An antibody Fv against a CsbD family protein

The starting design is an antibody Fv that sits across helices of a CsbD family protein from Kribbella flavida, touching them mostly through its heavy-chain loops. The effects on binding described here, like the structures, are predictions and may be mistaken.

Target sequence: MGSWGDRRKERKLIEAIEEAGSQKQKWEGAQKAAREAHGLPGRMTAIKGAADGINRAGRAEKAATKKLEKFYRKQAEKDR

Starting design: VH: QVQLKESGPGLVQPSQTLSLTCTVSGFSLRVRGINWVRQATGRGLEWMGGVWLRDRTTYNSALKSRLTITRDTSKSQVFLKMHSLQSEDTATYYCARSEALYFPRDNYLDAWGQGTTVTVSS VL: DIQMTQSPASLSASLGETVTIECRASEDISNYLAWYQQKPGKSPQLLIYNADNLATGVPSRFSGSGSGTQYSLKINSLQSEDVASYFCQHTYSYPLTFGGGTKLELK

Predicted complex (target, then binder):
């Protein structure tokens, strides 16, 4: 499937998706923990900060996924 | 056009192994996960498990001991193998595409196959 | 495992009515909830994702709402093609469990 450079590009996109997904899951866990930490100072700031992290990671995941889809679509066209 | 189609035997005997194939088109298995969901007549939907990026799999704990999901991305196929069938396994089996690659959030099922009915004779 | 409880199990309504179907999760699922429609004899189809986002091609008479553990699907101005079973599903953690379903029929 393609050149060595193509395999490296594929690997980097997959790693970016996995990293973004992992970060999203970590922020979602942090948000849940903050929501359950009733009465602690800074609770609402932590909830909001986690929401911002979720959104950034989600955008990164979707962007990398789109690039990987395009990469595979182009590979399928070359194999014709 | 995104399509998923399940195929396999309609009738199996108790204690046998079920083998189903999900064939997809219009998208790449390398970028989308495939989930198996079953529905017994007159009952709810049961998520069975799925396969995602780097062949990562997750299974419903109730089925994990006898369920294996694999794929061949070059053939656009996902396979379900389930051992030790019993009459309770009689159901319509669906494959469905998930939006997310592995992690559960955004892992809603945005495209479904037509389903294949499997009857386990008693 | 997160359990999903739907109510009612069945529902009869007239054309043009507004109906609401409820879904309760056994723990906070942070709006990671989907709704599916299954017409008689057909496979399920995605209606709503992330609690309140309409899937592509879904009529605007469908809407989703809720937060935490309590979620609802609303169908405004019921049409004959809305006769179906409706299922909620959380996508918060594995396993991705479904509610028991609500069968909607016309009076």
């Amino acid at each position: 499937m393609g050149s060595w450079g193509d395999r490296r590009k594929e690997r980097k996109l997959i790693e970016a998706i996995e990293e973004a997904g992992s970060q999203k899951q970590k922020w979602e866990g942090a948000q849940k923990a903050a929501r359950e930490a009733h009465g602690l100072p800074g609770r609402m700031t932590a909830i909001k900060g986690a929401a911002d992290g979720i959104n950034r990671a989600g955008r990164a995941e979707k962007a990398a996924t789109k690039k990987l889809e395009k990469f595979y679509r182009k590979q399928a066209e070359k194999d014709r | 056009q995104v399509q998923l189609k399940e195929s396999g035997p309609g009738l199996v005997q108790p204690s046998q192994t079920l083998s189903l194939t999900c064939t997809v088109s219009g998208f790449s298995l390398r970028v989308r996960g495939i989930n198996w969901v079953r529905q017994a007549t007159g009952r709810g939907l049961e998520w069975m498990g799925g396969v995602w990026l780097r062949d990562r799999t997750t299974y419903n704990s109730a089925l994990k001991s006898r369920l294996t999901i694999t794929r061949d991305t070059s053939k656009s196929q996902v396979f379900l193998k389930m051992h030790s069938l019993q009459s309770e396994d009689t159901a319509t089996y669906y494959c469905a595409r998930s939006e997310a690659l592995y992690f559960p959030r955004d892992n809603y099922l945005d495209a479904w196959g037509q389903g294949t009915t499997v009857t386990v004779s008693s | 495992d997160i359990q999903m409880t739907q109510s009612p199990a069945s529902l009869s309504a007239s054309l043009g009515e507004t109906v609401t179907i409820e879904c309760r999760a056994s723990e906070d699922i942070s709006n990671y909830l989907a709704w599916y429609q299954q017409k008689p004899g057909k496979s399920p189809q995605l209606l709503i994702y992330n609690a309140d986002n309409l899937a592509t091609g879904v009529p605007s008479r469908f809407s989703g709402s809720g937060s935490g553990t309590q979620y609802s699907l609303k169908i405004n101005s019921l049409q004959s093609e809305d006769v179906a079973s409706y299922f909620c599903q959380h996508t918060y953690s594995y396993p991705l469990t479904f509610g028991g379903g609500t069968k909607l029929e016309l009076k």

Numbering is sequential along each chain. Binder residues are marked VH or VL, and unmarked residues belong to the target.

Much of the interface pairs opposite charges. In CDR-H1, VH R30 forms a salt bridge with E10 and rests on Y72, VH V31 lies against L68, E69 and Y72, and VH R32 pairs with E69. In CDR-H2, VH L53 touches I14 and E18, while VH R54 and VH R56 both bridge to E18. CDR-H3 places VH L101 on I17 and VH F103 over G21, S22 and Q25, and pairs VH R105 with E28 and VH D106 with K24. VL Y32 hydrogen-bonds to E28, and VL Y92 leans on K32. This design is the first template, the best design so far, from which each mutant is made and against which it is judged.

The mutant VH R56L/VL Y92F is predicted to impair binding severely. Leucine cannot keep the arginine's salt bridge to E18, and phenylalanine removes the hydroxyl from the ring beside K32. The lost charge pair is a plausible cause, but the mutant has no reliable pose and neither mutation is tested alone.

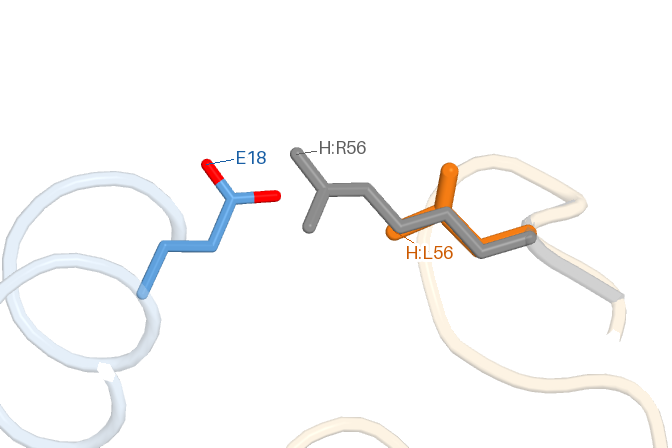
VH R56L near E18, overlaid on the template's pose, with the old side chain gray, the new one orange and target residues blue. These views use one predicted model apiece and draw its polar contacts as dashes; the text follows the consensus of the predictions, so the two can differ.

For VH R30K/VH L101G, the predicted effect is negative. Lysine keeps the charge that faced E10 but has a shorter reach, while glycine removes the whole side chain that covered I17. The calculation cannot place this mutant with confidence, so the loss of nonpolar contact is only a possible explanation.

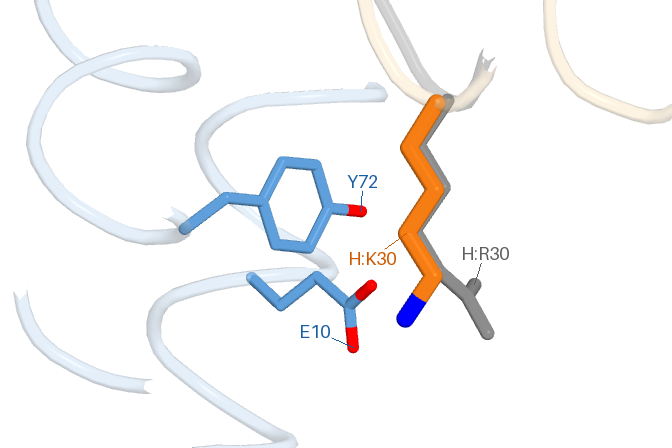
VH R30K with E10 and Y72.

VH R30F/VH R54K is disfavored by the calculation. Phenylalanine cannot form a salt bridge with E10, and lysine offers E18 a single ammonium group in place of arginine's broad guanidinium. Either change could weaken the interface, and no dependable pose is available to distinguish them.

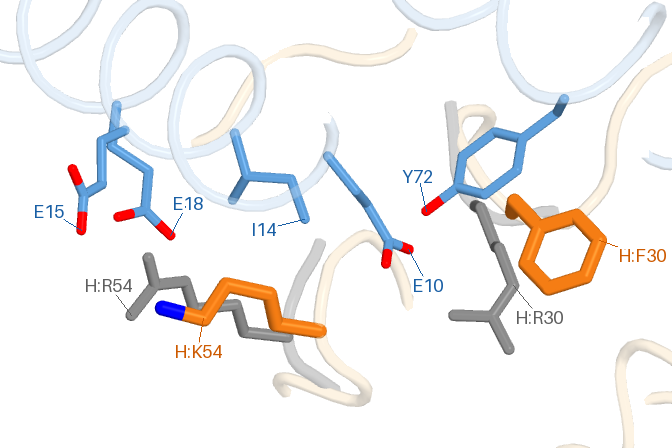
VH R54K and VH R30F with E10, I14, E15, E18 and Y72.

The mutant VH R32Y/VL S30I is expected to enhance affinity. VH Y32 lies against E69, replacing the arginine's salt bridge. In CDR-L1, where serine had no steady contact, VL I30 packs against K32 and R35, and nearby VL D28 gains a salt bridge to R35. Lysine and arginine have long hydrocarbon stems, which probably make a good surface for isoleucine. The two contributions cannot be separated, and both mutations enter the template.

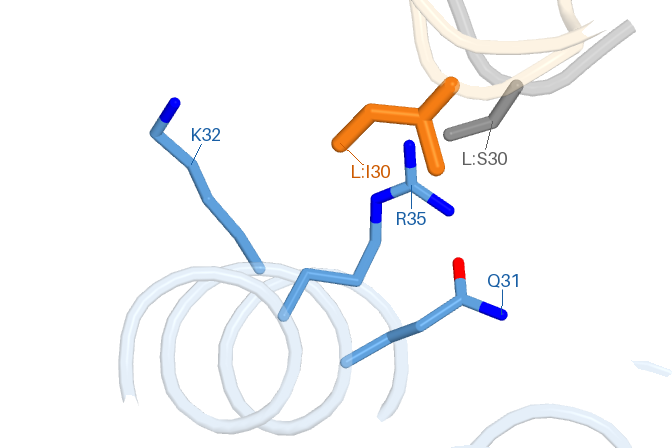
VL S30I with Q31, K32 and R35.

VH L53Q/VL Y92D is strongly disfavored by the calculation. In the template, VH L53 sits on I14 and VL Y92 only grazes K32. Glutamine brings a polar amide to a hydrophobic contact, and aspartate trades a ring for a short acid. Although that acid might seem a good partner for K32, no convincing complex emerges.

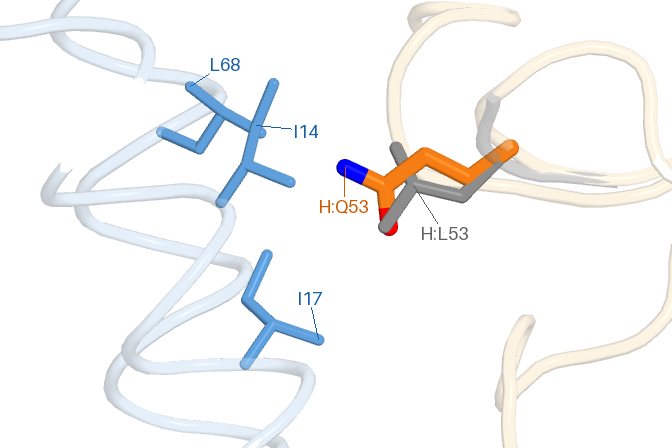
VH L53Q overlaid on the template's pose, with I14, I17 and L68.

A large loss of affinity is expected for VH L53K/VH R105S. Lysine puts a charge where leucine met I14, and serine can reproduce neither the arginine's salt bridge to E28 nor its packing there. Both changes look chemically costly, although the mutant's position on the target is too uncertain to confirm either.

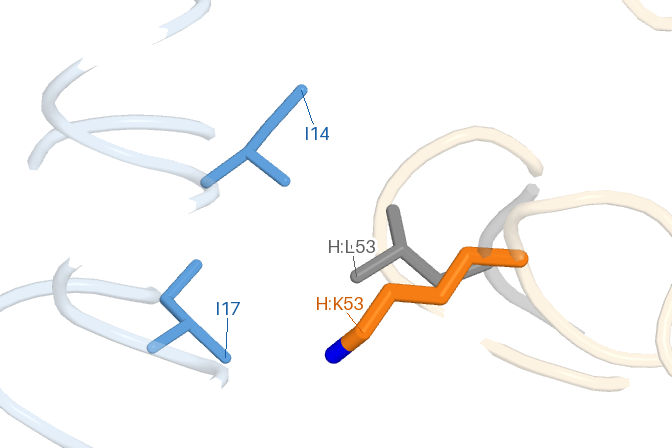
VH L53K with I14 and I17.

With VH F103Y/VL I30N, predicted binding is essentially unchanged. The ring at VH 103 shifts from G21 and Q25 to Q25 and E28, and the tyrosine hydrogen-bonds to E28. VL N30 gives up the packing on K32 and R35 for a hydrogen bond to Q31. The new polar contacts may roughly offset the lost packing, or one mutation may mask the other. The template stays as it is.

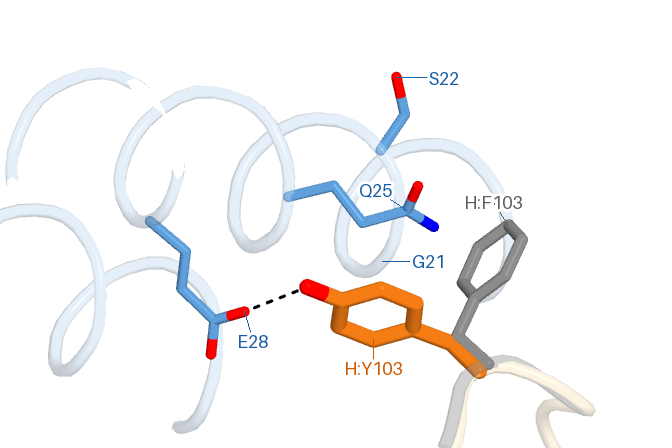
VH F103Y with G21, S22, Q25 and E28.

VH F103L/VL Y32S is predicted to impair binding greatly. Leucine replaces the flat ring over G21 and Q25, and serine is probably too short for the hydrogen bond and packing that VL Y32 gave E28. Glycine leaves an open patch on a helix, which a ring may cover better than a branched chain. This remains an inference, since two rings go at once and the pose is unresolved.

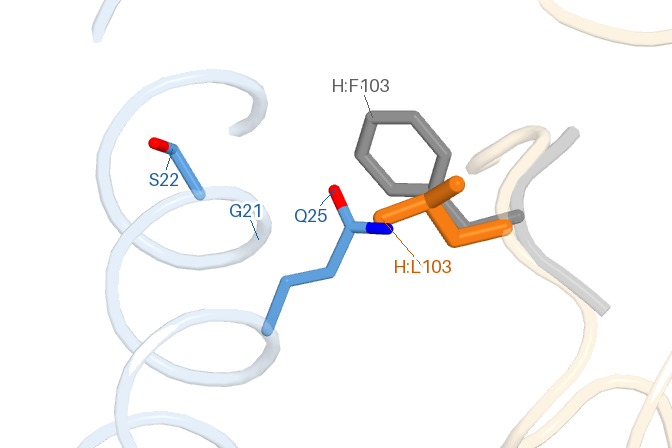
VH F103L overlaid on the template's pose, with G21, S22 and Q25.

The single mutation VH R30I is expected to reduce affinity. Isoleucine still touches Y72 but loses the salt bridge to E10. Elsewhere, VH L53 gains contact with I17 and VL Y32 stops packing against E28, suggesting a small shift of the whole Fv. A short, branched, uncharged side chain appears to suit this position less well than a long basic one.

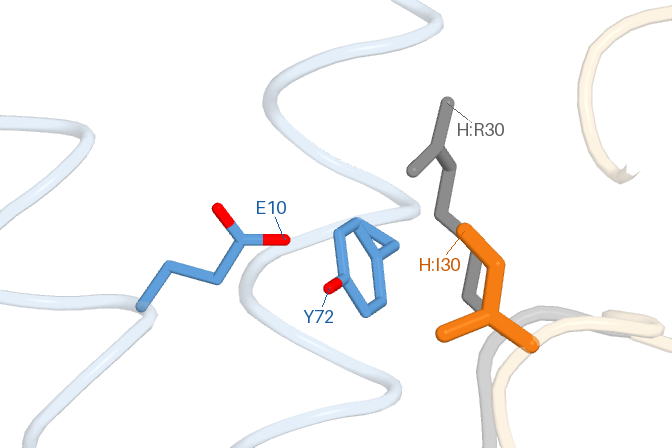
VH R30I with E10 and Y72.

The predicted effect of VH L53K/VL D28Q is strongly negative. Lysine again replaces the leucine on I14, and neutral glutamine cannot keep the aspartate's salt bridge to R35. No trustworthy pose is found. The recurrence of VH L53K with a different partner casts suspicion on that mutation, without isolating it.

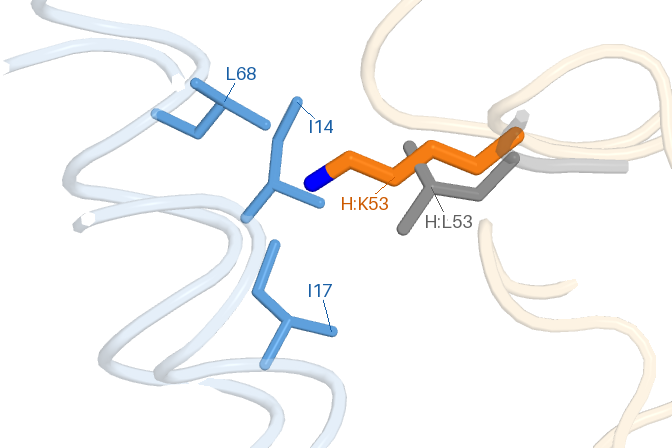
VH L53K overlaid on the template's pose, with I14, I17 and L68.

VH R30K/VL Y92W is favored by the calculation. VH K30 stays on Y72 but no longer bridges to E10. In CDR-L3, where tyrosine made only glancing contact with K32, tryptophan packs against both E28 and K32, and VL D28 gains a backbone hydrogen bond with K32. The larger ring is the likelier source of the gain, as the lysine adds no contact, but this is not tested separately. The E10 salt bridge is evidently dispensable in this combination, and both mutations are carried forward.

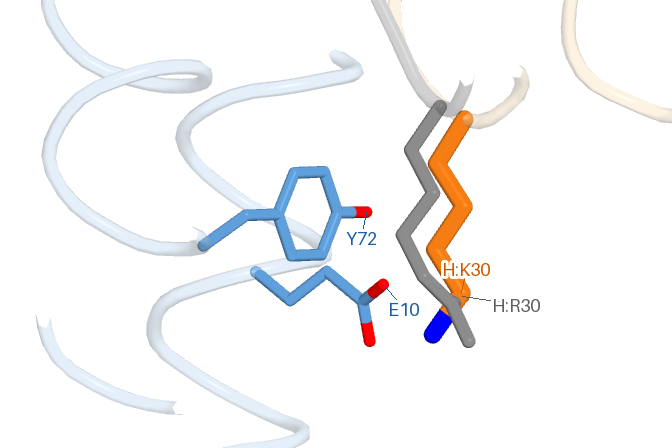
VH R30K with E10 and Y72.

VH D106L is expected to reduce affinity sharply. The aspartate forms a salt bridge with K24 while lying close to the like charge of E61. Leucine removes the repulsion along with the attraction, and the Fv no longer settles into a well-defined pose. Because this is a single mutation, the aspartate itself matters to the prediction, probably because pairing with K24 outweighs the nearness of E61.

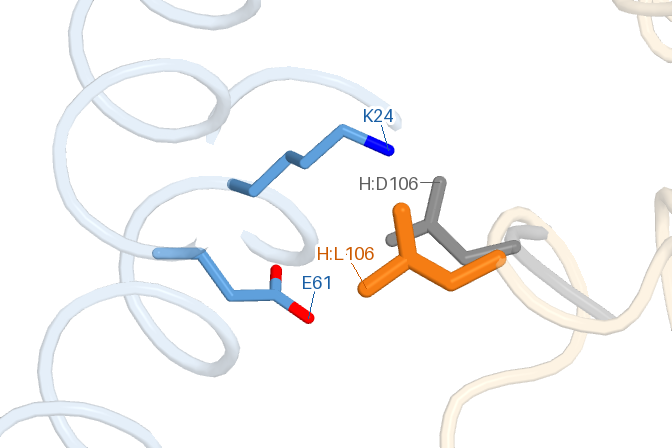
VH D106L overlaid on the template's pose, with K24 and E61.

The calculation strongly disfavors VH L53Y/VH F103L. A bulky tyrosine replaces the leucine on I14, while leucine replaces the ring lying over G21, S22 and Q25. The pair roughly swaps aliphatic and aromatic character between two sites, and the result suggests that shape matters as well as hydrophobicity. With the pose uncertain, the loss cannot be assigned to either site.

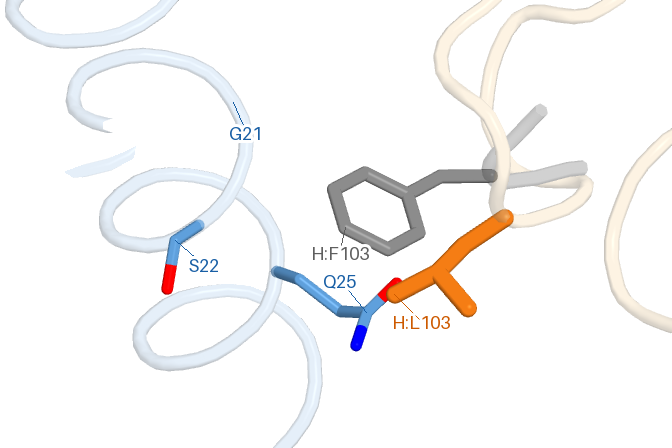
VH F103L overlaid on the template's pose, with G21, S22 and Q25.

VH S28F is predicted to improve binding. The serine in CDR-H1 scarcely reaches Y72, whereas phenylalanine packs against Y72, R73 and A76. An aromatic neighbor, an arginine stem and a small alanine form a surface well suited to a ring. The gain belongs to this mutation alone, probably through the added packing, and it joins the template.

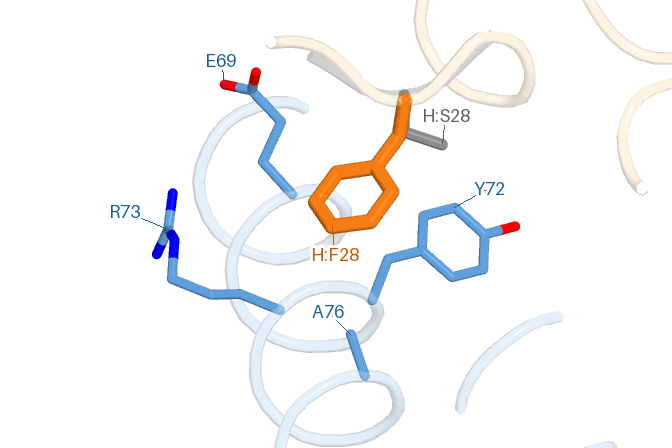
VH S28F with E69, Y72, R73 and A76.

For VH L101R/VL Y32F, the calculation gives a negative effect. The leucine packs against I17, E18 and E61. Arginine forms a salt bridge with E61, but leaves I17 and E18 and brings its charge close to K24. VL F32 still packs on E28 but lacks the hydroxyl for the hydrogen bond. New contacts of VH L53 with I17 and VH R54 with I14 apparently do not make up for these costs.

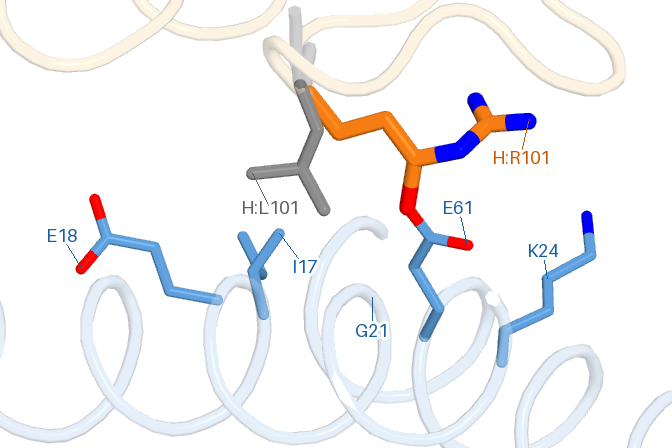
VH L101R with I17, E18, G21, K24 and E61.

VH F28A/VL W92Y is predicted to impair binding severely. Alanine loses the packing on Y72, R73 and A76 and merely brushes E69. Tyrosine loses E28 and keeps only slight contact with K32, which also loses a salt bridge to VL E27 and the backbone hydrogen bond with VL D28. Shrinking the rings at both ends of the interface thus seems to loosen neighboring polar contacts too.

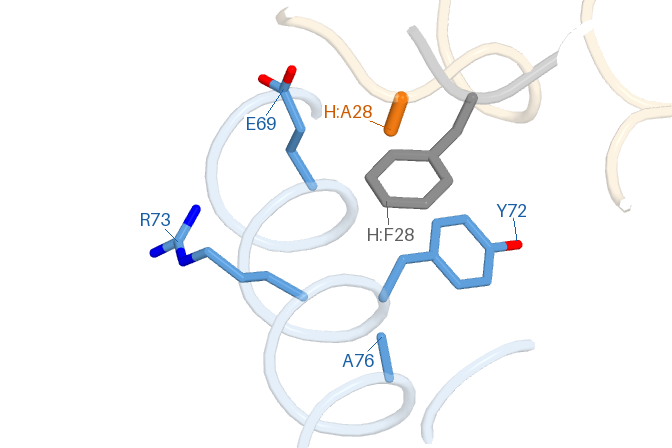
VH F28A with E69, Y72, R73 and A76.

The mutant VH F28A/VH K30W is expected to reduce affinity. VH A28 makes no lasting contact. Tryptophan keeps the lysine's contact with Y72 and extends to A76, while VH R54 gains contact with I14, but R73 is left uncovered. A ring at VH 30 does not appear to substitute for one at VH 28.

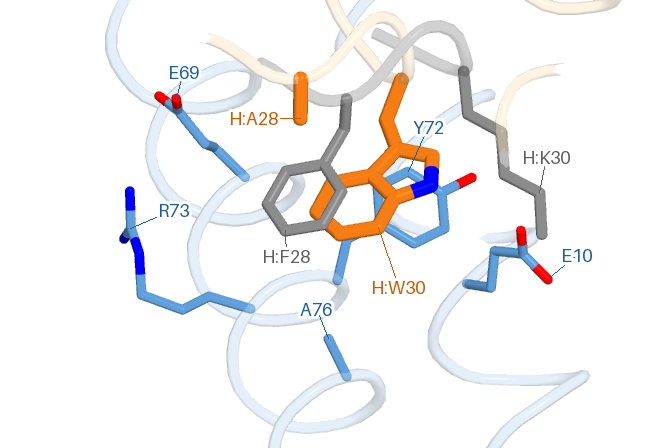
VH K30W and VH F28A with E10, E69, Y72, R73 and A76.

The best design overall carries VH S28F/R30K/R32Y and VL S30I/Y92W. It is predicted to bind much better than the starting design, and its interface is modelled with confidence, with VH Y32 now hydrogen-bonding to E69.

Final design: VH: QVQLKESGPGLVQPSQTLSLTCTVSGFFLKVYGINWVRQATGRGLEWMGGVWLRDRTTYNSALKSRLTITRDTSKSQVFLKMHSLQSEDTATYYCARSEALYFPRDNYLDAWGQGTTVTVSS VL: DIQMTQSPASLSASLGETVTIECRASEDIINYLAWYQQKPGKSPQLLIYNADNLATGVPSRFSGSGSGTQYSLKINSLQSEDVASYFCQHTWSYPLTFGGGTKLELK

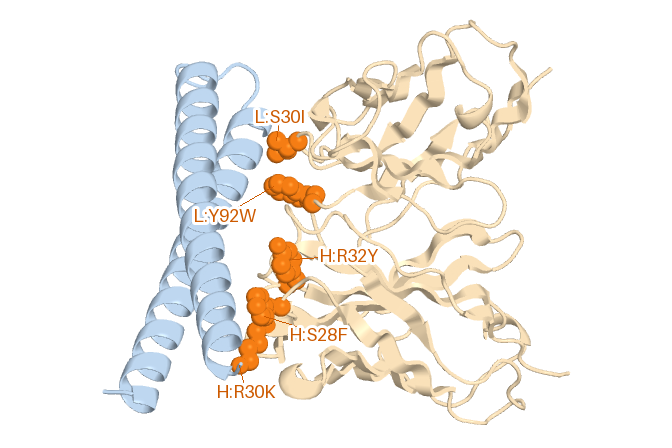
The final complex, with the target pale blue, the binder pale orange and the side chains that differ from the start as orange spheres.

On this highly charged target, the predictions favor adding packing at the edges of the interface while keeping its central contacts. The clearest evidence comes from single mutations: phenylalanine at VH 28 for Y72, R73 and A76, aspartate at VH 106 for K24, and arginine over isoleucine at VH 30, where lysine also serves in the best design. Paired mutations support tryptophan at VL 92 and isoleucine at VL 30 along the stretch from E28 to R35, and tyrosine at VH 32 beside E69.

With less certainty, the predictions favor keeping leucines at VH 53 and VH 101 against I14 and I17, an aromatic ring at VH 103 near Q25, and tyrosine at VL 32 for E28. They likewise favor arginines at VH 54 and VH 56 near E18 and at VH 105 for E28, and aspartate at VL 28 for R35. Changes to avoid include shrinking the contact rings, putting polar, charged or bulky groups at VH 53, and removing the acid that faces K24. A new salt bridge or hydrogen bond that displaces existing packing brings no predicted gain in the mutants tried.